Design review of a nanobody against GlcG

The target is the Glc operon protein GlcG from Actinomycetes.

Target sequence: MHGLGLDGARLIIDAALDAARAAGIRVSCCVVDAAGDEIAGIRMDGAPWFTCGVARSKARTAARMGVDSAVVAGIKADHPELVTLIDGQLPFDVTTLPGGVVIRDGQAVAGAVGVSGAHPDQDVAVARAGVDAWLGR

Starting nanobody, numbered sequentially along the chain: QVQLVESGGGLVQPGGSLRLSCAASGFTFSEYLMNWYRQVPGQGLEWVTSISKGGKTEYADSVKGRFTVSRDNPKSTVSLQMNSLKPEDTGVYYCMALNLGRNGWEHWGQGTQVTVSS

The two are predicted to dock like this:
């Protein structure tokens, strides 16, 4: 099987870093597998200290919820007690912050990318660039 | 309605000082990690400093020793004292509030211009 592994995560991270540099931003990027377990992560020089943890939370949320982390914000607005119950069952804090993007191989969740360090739209764009690179491999 | 409003920007000569302020409303300010970012011409968006809800501070290497962040929770304000300003400090400074808990929210201000020039 050609699931998401270290080689794929490195490809994703390199593409995300290229996108961040092109946009003139400094970010942390985290890639997790379908179970939400971290495969790899980086923090660019100059990215704030909290961005490593935030990027990881975004990636884990996207992988385990099966939707981009930004989508969880809408679910929470409509069903706050459901999100609270889900969060209580996971071994990490669920986040609604944009910047977690699901990696799909067909209909299956292969993992996710989380990016933190800039405006939410830029975080998402950088994460998407990484996912697109993996999908185009 | 959530608002973050920056003020105190302006034109200053190299070596000068400015004090930025960010007034917050519409949320429980004391529960948020408060941040300053700057948009530097030709460089992009750069993190400057953070102050936790408990008052712990962190600074980018480029401003450490020259900038001091503080917060006044009763007044819902965060301030940035900028000393020994350099031309490379020129940019639009944004206040950003971040809550990482179960109600993860991220709020950005509109920014205030700081120009360090002769």
């Amino acid at each position: 099987m050609h699931g998401l592994g270290l080689d794929g995560a490195r490809l994703i991270i390199d593409a995300a870093l290229d996108a961040a540099r092109a946009a003139g931003i400094r970010v942390s990027c985290c890639v997790v597998d379908a179970a939400g377990d971290e495969i790899a992560g980086i923090r660019m020089d100059g990215a704030p200290w909290f961005t490593c943890g935030v990027a990881r939370s975004k990636a884990r949320t996207a992988a385990r919820m099966g939707v981009d982390s930004a989508v969880v914000a809408g679910i929470k607005a409509d069903h706050p007690e459901l999100v609270t119950l889900i969060d209580g069952q996971l071994p990490f804090d669920v986040t609604t912050l944009p910047g977690g993007v699901v990696i799909r191989d067909g209909q299956a969740v292969a993992g996710a990318v989380g990016v933190s360090g800039a405006h939410p739209d830029q975080d998402v764009a950088v994460a998407r660039a990484g996912v697109d690179a993996w999908l185009g491999r | 309605q959530v608002q973050l409003v920056e003020s105190g920007g302006g034109l200053v000569q190299p070596g000068g000082s400015l004090r930025l302020s960010c007034a917050a409303s519409g949320f429980t300010f004391s529960e948020y990690l408060m941040n300053w970012y700057r948009q530097v011409p030709g460089q992009g968006l750069e993190w400057v400093t953070s102050i936790s809800k408990g008052g712990k501070t962190e600074y980018a290497d480029s401003v450490k020793g020259r900038f001091t962040v503080s917060r006044d929770n009763p007044k819902s304000t965060v301030s940035l004292q900028m000393n020994s300003l350099k031309p490379e400090d020129t940019g639009v400074y944004y206040c950003m509030a971040l809550n990482l808990g179960r109600n993860g929210w991220e709020h950005w201000g509109q920014g205030t211009q700081v120009t360090v020039s002769s």

All structures here are computed models of the complex, and all binding outcomes are predictions drawn from them.

The first step changes Gly101 to Asp in the nanobody's CDR3, where the glycine only grazes target Val94. With the starting design as the template, the change keeps predicted affinity at baseline. Asp101 finds no steady partner, which may explain why the added charge matters little. The template keeps Gly101.

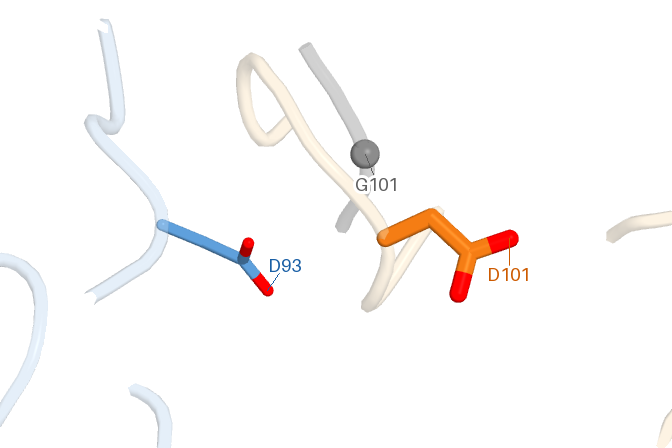
Gly101 to Asp near target Asp93, with the old side chain in gray, the new one in orange and target residues in blue. Dashes in these pictures mark polar contacts in a single prediction; the description keeps to bonds found in a majority of the models.

The next step pairs Leu33 to Ser in CDR1 with Asn103 to Lys in CDR3. Leu33 rests against target Trp49 and Phe50, while Asn103 hydrogen bonds to target Lys76. The predicted effect on binding is a large reduction, and the template stands. The variant cannot be placed reliably on the target. Serine may uncover the aromatic rings and lysine may repel target Lys76, but their effects cannot be separated.

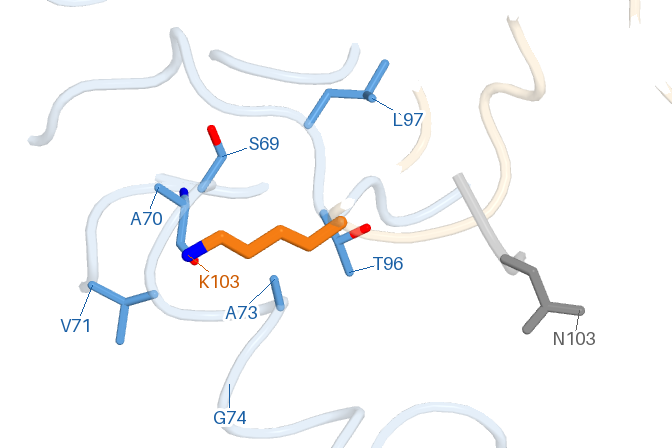
Asn103 to Lys, overlaid on the template's pose, with target residues including Ala73, Gly74, Thr96 and Leu97.

Leu33 to Val alters the same contact with target Trp49 and Phe50, this time alone. The model suggests that affinity ends up lower than before, so Leu33 stays. No dependable binding geometry emerges. Valine is hydrophobic but shorter, which suggests that reach matters here as well as chemistry.

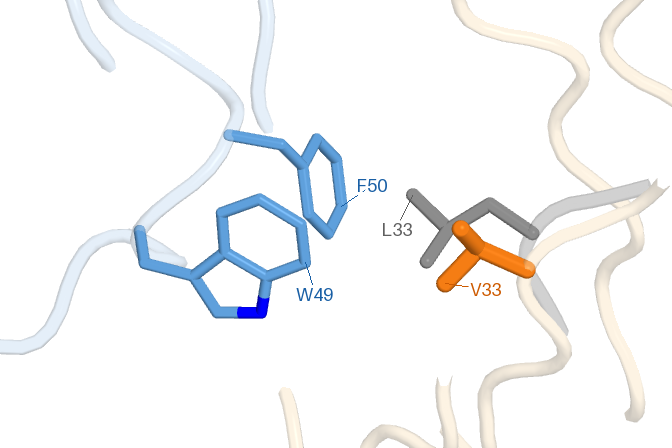
Leu33 to Val beside target Trp49 and Phe50.

Arg102 to Lys changes a CDR3 residue that lies against target Asp87 and forms a salt bridge with it. Built into the template, the change roughly preserves predicted binding and is not carried forward. Lys102 only brushes target Lys76, Asp87, Asp93 and Val94. A positive charge near the two aspartates may be enough without a fixed salt bridge.

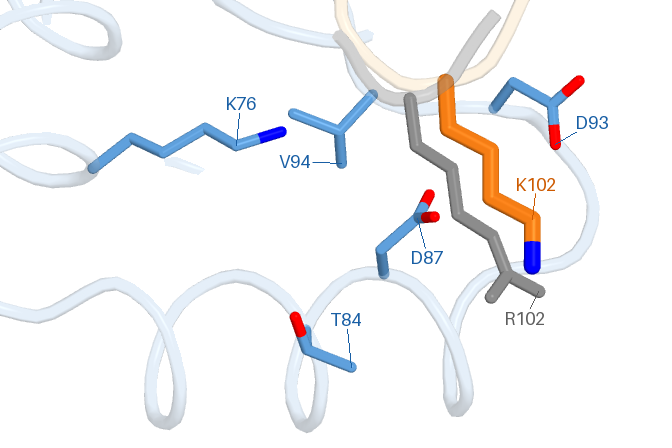
Arg102 to Lys among target Lys76, Thr84, Asp87, Asp93 and Val94.

Glu106 to Met replaces a CDR3 side chain that leans on target Pro120. Relative to the template, it sharply lowers predicted affinity, and Glu106 stays. The modelled complex is too uncertain to explain the loss, though methionine's greater hydrophobicity is evidently not enough.

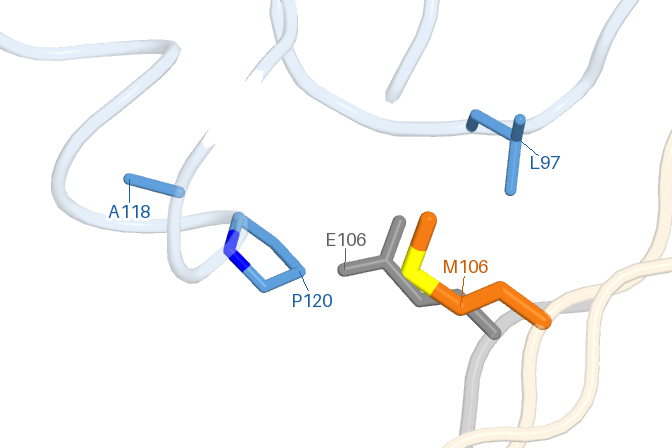
Glu106 to Met near target Leu97, Ala118 and Pro120.

Leu100 to Gly and Trp105 to Ala together trim two CDR3 side chains. Leu100 contacts target Val54, and Trp105 just skims target Leu97. The predicted effect on binding is a large improvement, and this variant becomes the template. Gly100 has only marginal contact with target Thr95 and Leu97, as does Ala105 with the latter. Removing bulk may let the loop settle more easily, but neither change is tested alone.

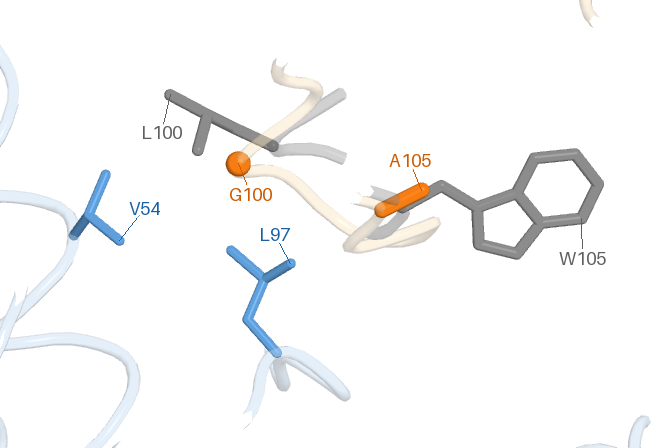
Leu100 to Gly and Trp105 to Ala, with target Val54 and Leu97.

Asn35 to Phe puts an aromatic ring at a CDR1 position that touches target Phe50. The model suggests that this leaves affinity far lower than before, and the change is dropped. The nanobody has no convincing placement, possibly because the ring does not fit the space asparagine occupies.

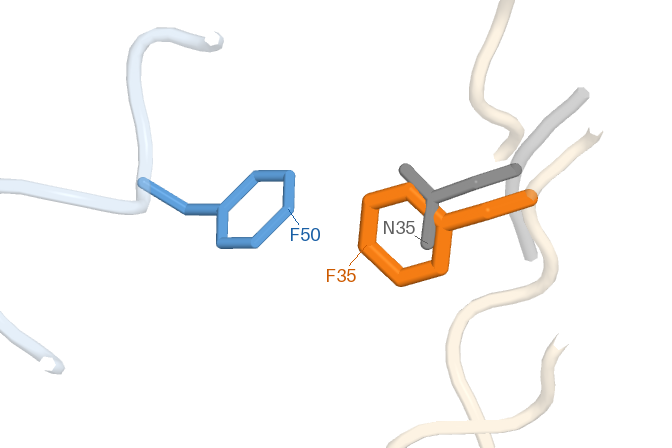
Asn35 to Phe beside target Phe50.

Asn35 to Leu offers target Phe50 a nonpolar neighbor closer to asparagine in size. In the template, it greatly loosens predicted binding, so Asn35 stays. Leu35 still meets target Phe50, and nanobody Ser50 gains a hydrogen bond to target Trp49. These contacts do not explain the loss; asparagine's compact polar amide may matter to the local structure.

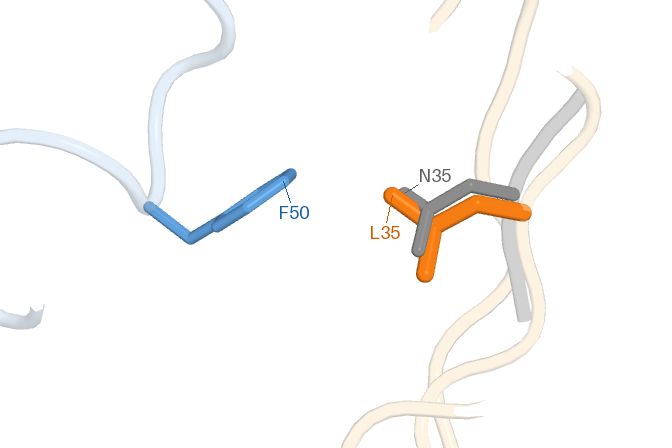
Asn35 to Leu beside target Phe50.

Asn99 to Trp and Gly104 to His enlarge two CDR3 residues. Asn99 has no lasting target contact, while Gly104 makes a backbone hydrogen bond to target Thr96. Against the template, the pair lowers predicted affinity steeply and is discarded. No reliable complex results. Either ring could crowd the interface or reshape the loop.

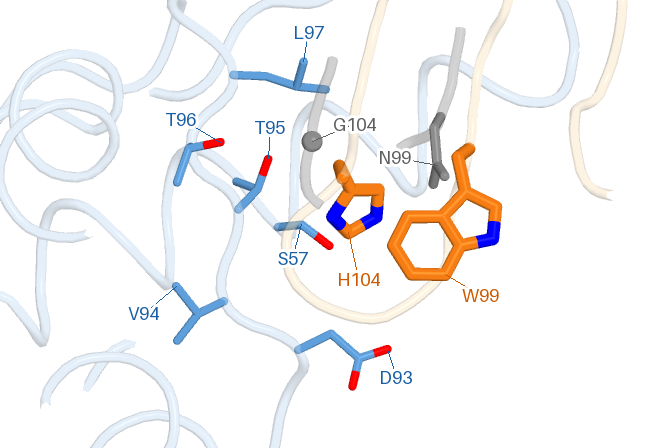
Asn99 to Trp and Gly104 to His, with target Ser57 and Asp93 through Leu97.

Asn35 to Ala comes with Glu106 to Ile. Asn35 touches target Phe50, and Glu106 sits on target Pro120, close to the like charge of target Asp123. The computed effect on binding is a large reduction, leaving the template unchanged. The variant's position is uncertain. Any relief of charge repulsion seems to be outweighed, and both positions have already responded poorly to other replacements.

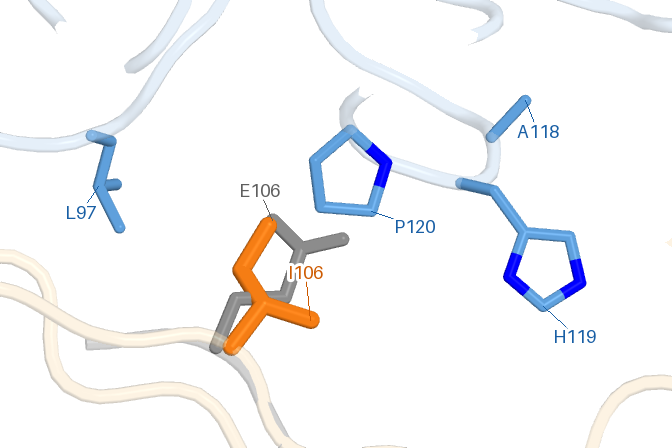
Glu106 to Ile, overlaid on the template's pose, with target Leu97, Ala118, His119 and Pro120.

Gly100 to Leu restores the original leucine, alongside Gly104 to Ala. Gly100 lightly touches target Thr95 and Leu97, and the Gly104 backbone bonds to target Thr96. The model suggests that affinity is higher than before, and both changes enter the template. Leu100 regains target Val54, while Ala104 keeps the hydrogen bond and adds contact with target Leu97. The extra nonpolar packing plausibly outweighs a lost hydrogen bond from nanobody Tyr37 to the backbone of target Gly117, though each change's share is unknown.

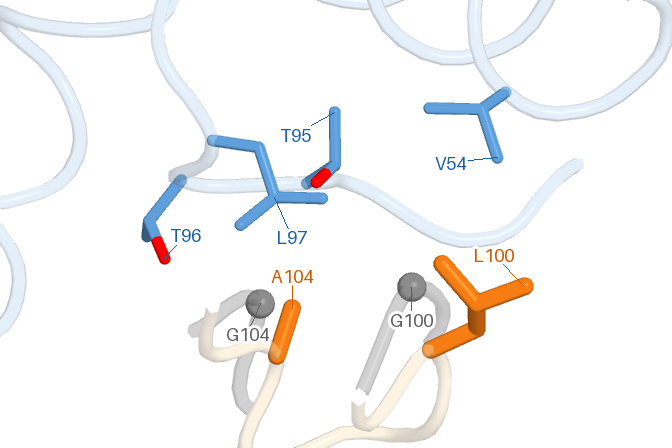
Gly100 to Leu and Gly104 to Ala, with target Val54, Thr95, Thr96 and Leu97.

Asn99 to Arg adds a positive charge at a position with no stable target contact. Engineered into the template, it tightens predicted binding and is carried forward. Arg99 has no steady partner either. Nanobody Arg102 gains packing against target Asp87 but loses a backbone hydrogen bond to target Lys76, and nanobody Leu100 eases off target Val54. The benefit may be indirect, through loop shape or attraction to the target's acidic residues.

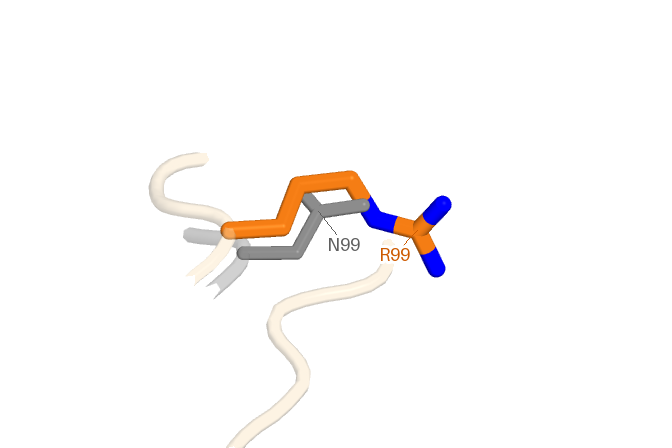
Asn99 to Arg, with no target residue close enough to be drawn.

Leu100 to Lys and Ala105 to Ser make two residues more polar; they currently graze target Val54 and Leu97, respectively. With the template as the baseline, the pair lowers predicted affinity and is set aside. Lys100 lies against target Val54 and Ser105 still grazes target Leu97, but nanobody Arg102 loses its packing with target Asp93. That loss, or polar groups beside nonpolar surface, could be responsible.

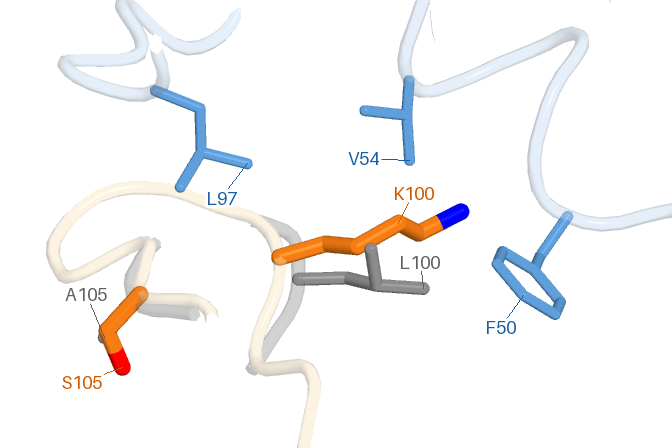
Leu100 to Lys and Ala105 to Ser, with target Phe50, Val54 and Leu97.

Gly101 to Leu adds a side chain where glycine makes faint contact with target Asp93 and Val94. The predicted effect on binding is a reduction, so Gly101 remains. Leu101 presses against target Asp93, while nanobody Arg102 and Trp108 lose packing with target Asp87 and Pro120, respectively. Since aspartate is tolerated here in the starting design, the likelier problem is hydrophobic bulk against a charged residue, rather than loss of glycine itself.

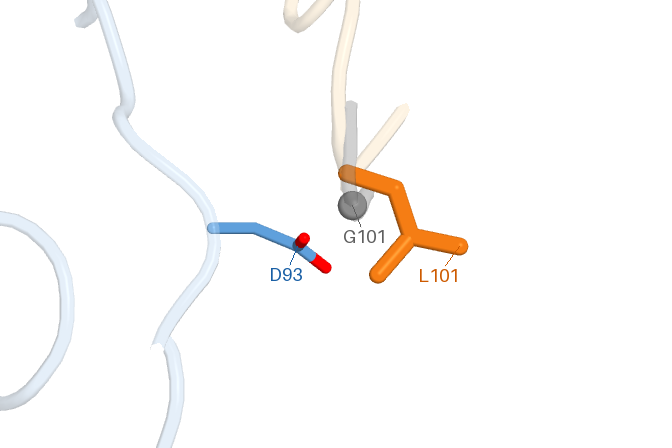
Gly101 to Leu beside target Asp93.

Arg102 to His is combined with Glu106 to Trp. Arg102 now forms salt bridges with target Asp87 and Asp93, and Glu106 rests on target Pro120. The model suggests that affinity is far lower than before, and the template keeps both residues. The variant has no trustworthy placement. Histidine, shorter and mostly uncharged, probably cannot sustain the salt bridges, and tryptophan may fit poorly at 106; either could account for the drop.

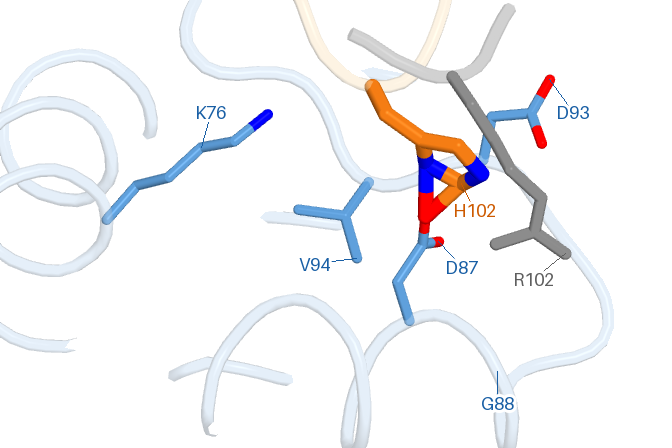
Arg102 to His among target Lys76, Asp87, Gly88, Asp93 and Val94.

Met96 to Leu and Leu98 to Tyr alter two CDR3 residues that both contact target Phe50. Introduced into the template, they loosen predicted binding, and neither is kept. Leu96 loses steady contact, while Tyr98 reaches target Phe50 and Leu97. Nanobody Leu33 and Glu58 both come away from target Trp49, so the pair may disturb the fit around the two aromatic rings.

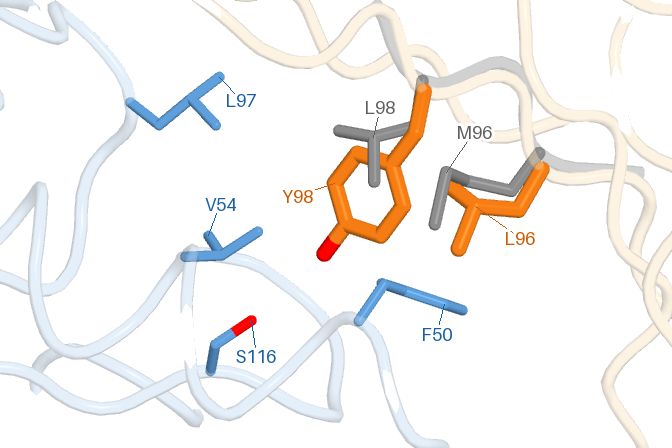
Met96 to Leu and Leu98 to Tyr, with target Phe50, Val54, Leu97 and Ser116.

Thr28 to Ile changes a CDR1 residue with no persistent target contact. Compared with the template, it keeps predicted affinity at baseline, and Thr28 stays. Ile28 also lies clear of the target, which probably explains the neutral result, although nanobody Arg102 loses its packing with target Asp93.

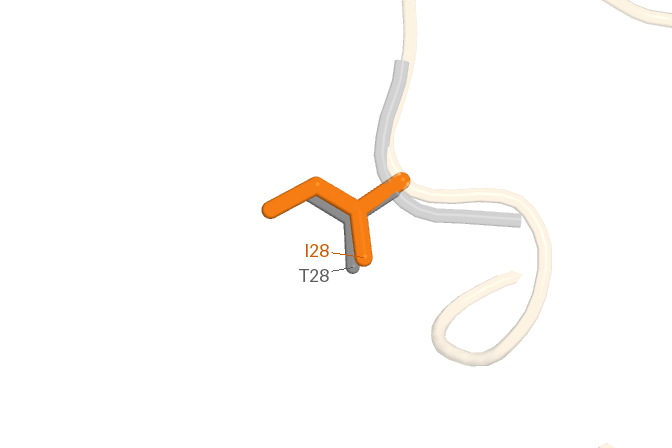
Thr28 to Ile, with no target residue near enough to be drawn.

The best design overall differs from the start by Asn99 to Arg, Gly104 to Ala and Trp105 to Ala. Its predicted binding is far better than the starting nanobody's, and its interface is modelled with confidence.

Final nanobody: QVQLVESGGGLVQPGGSLRLSCAASGFTFSEYLMNWYRQVPGQGLEWVTSISKGGKTEYADSVKGRFTVSRDNPKSTVSLQMNSLKPEDTGVYYCMALRLGRNAAEHWGQGTQVTVSS

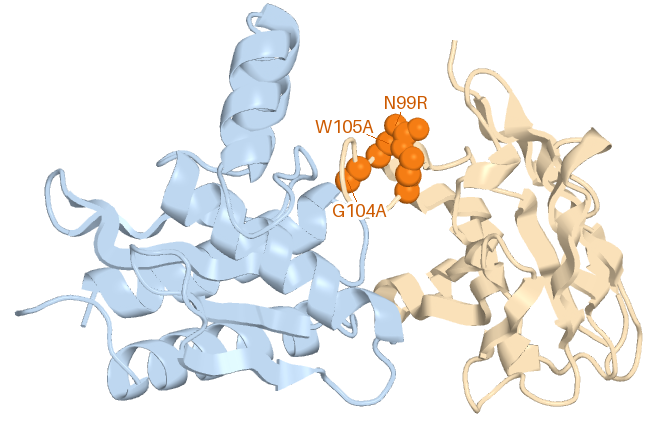
The whole final complex, with the target in pale blue, the nanobody in pale orange and the side chains that differ from the start as orange spheres.

The predictions favor a binder that fits closely around target Trp49 and Phe50, using Leu33, Asn35, Glu58, Met96 and Leu98; leucine's reach at 33 and asparagine's small amide at 35 appear especially important. They also favor a long, positive side chain at 102 facing target Asp87 and Asp93, arginine at 99, and small nonpolar residues at 104 and 105 beside target Leu97. Asn103 hydrogen bonds to target Lys76, and Glu106 joins framework Leu45 and Trp108 in covering target Ala118 through Pro120. The predictions argue against shortening Leu33, replacing Asn35 or Glu106 with hydrophobic residues, and putting hydrophobic bulk at 101. Aromatic rings at 99 and 104, tested only together, are also disfavored.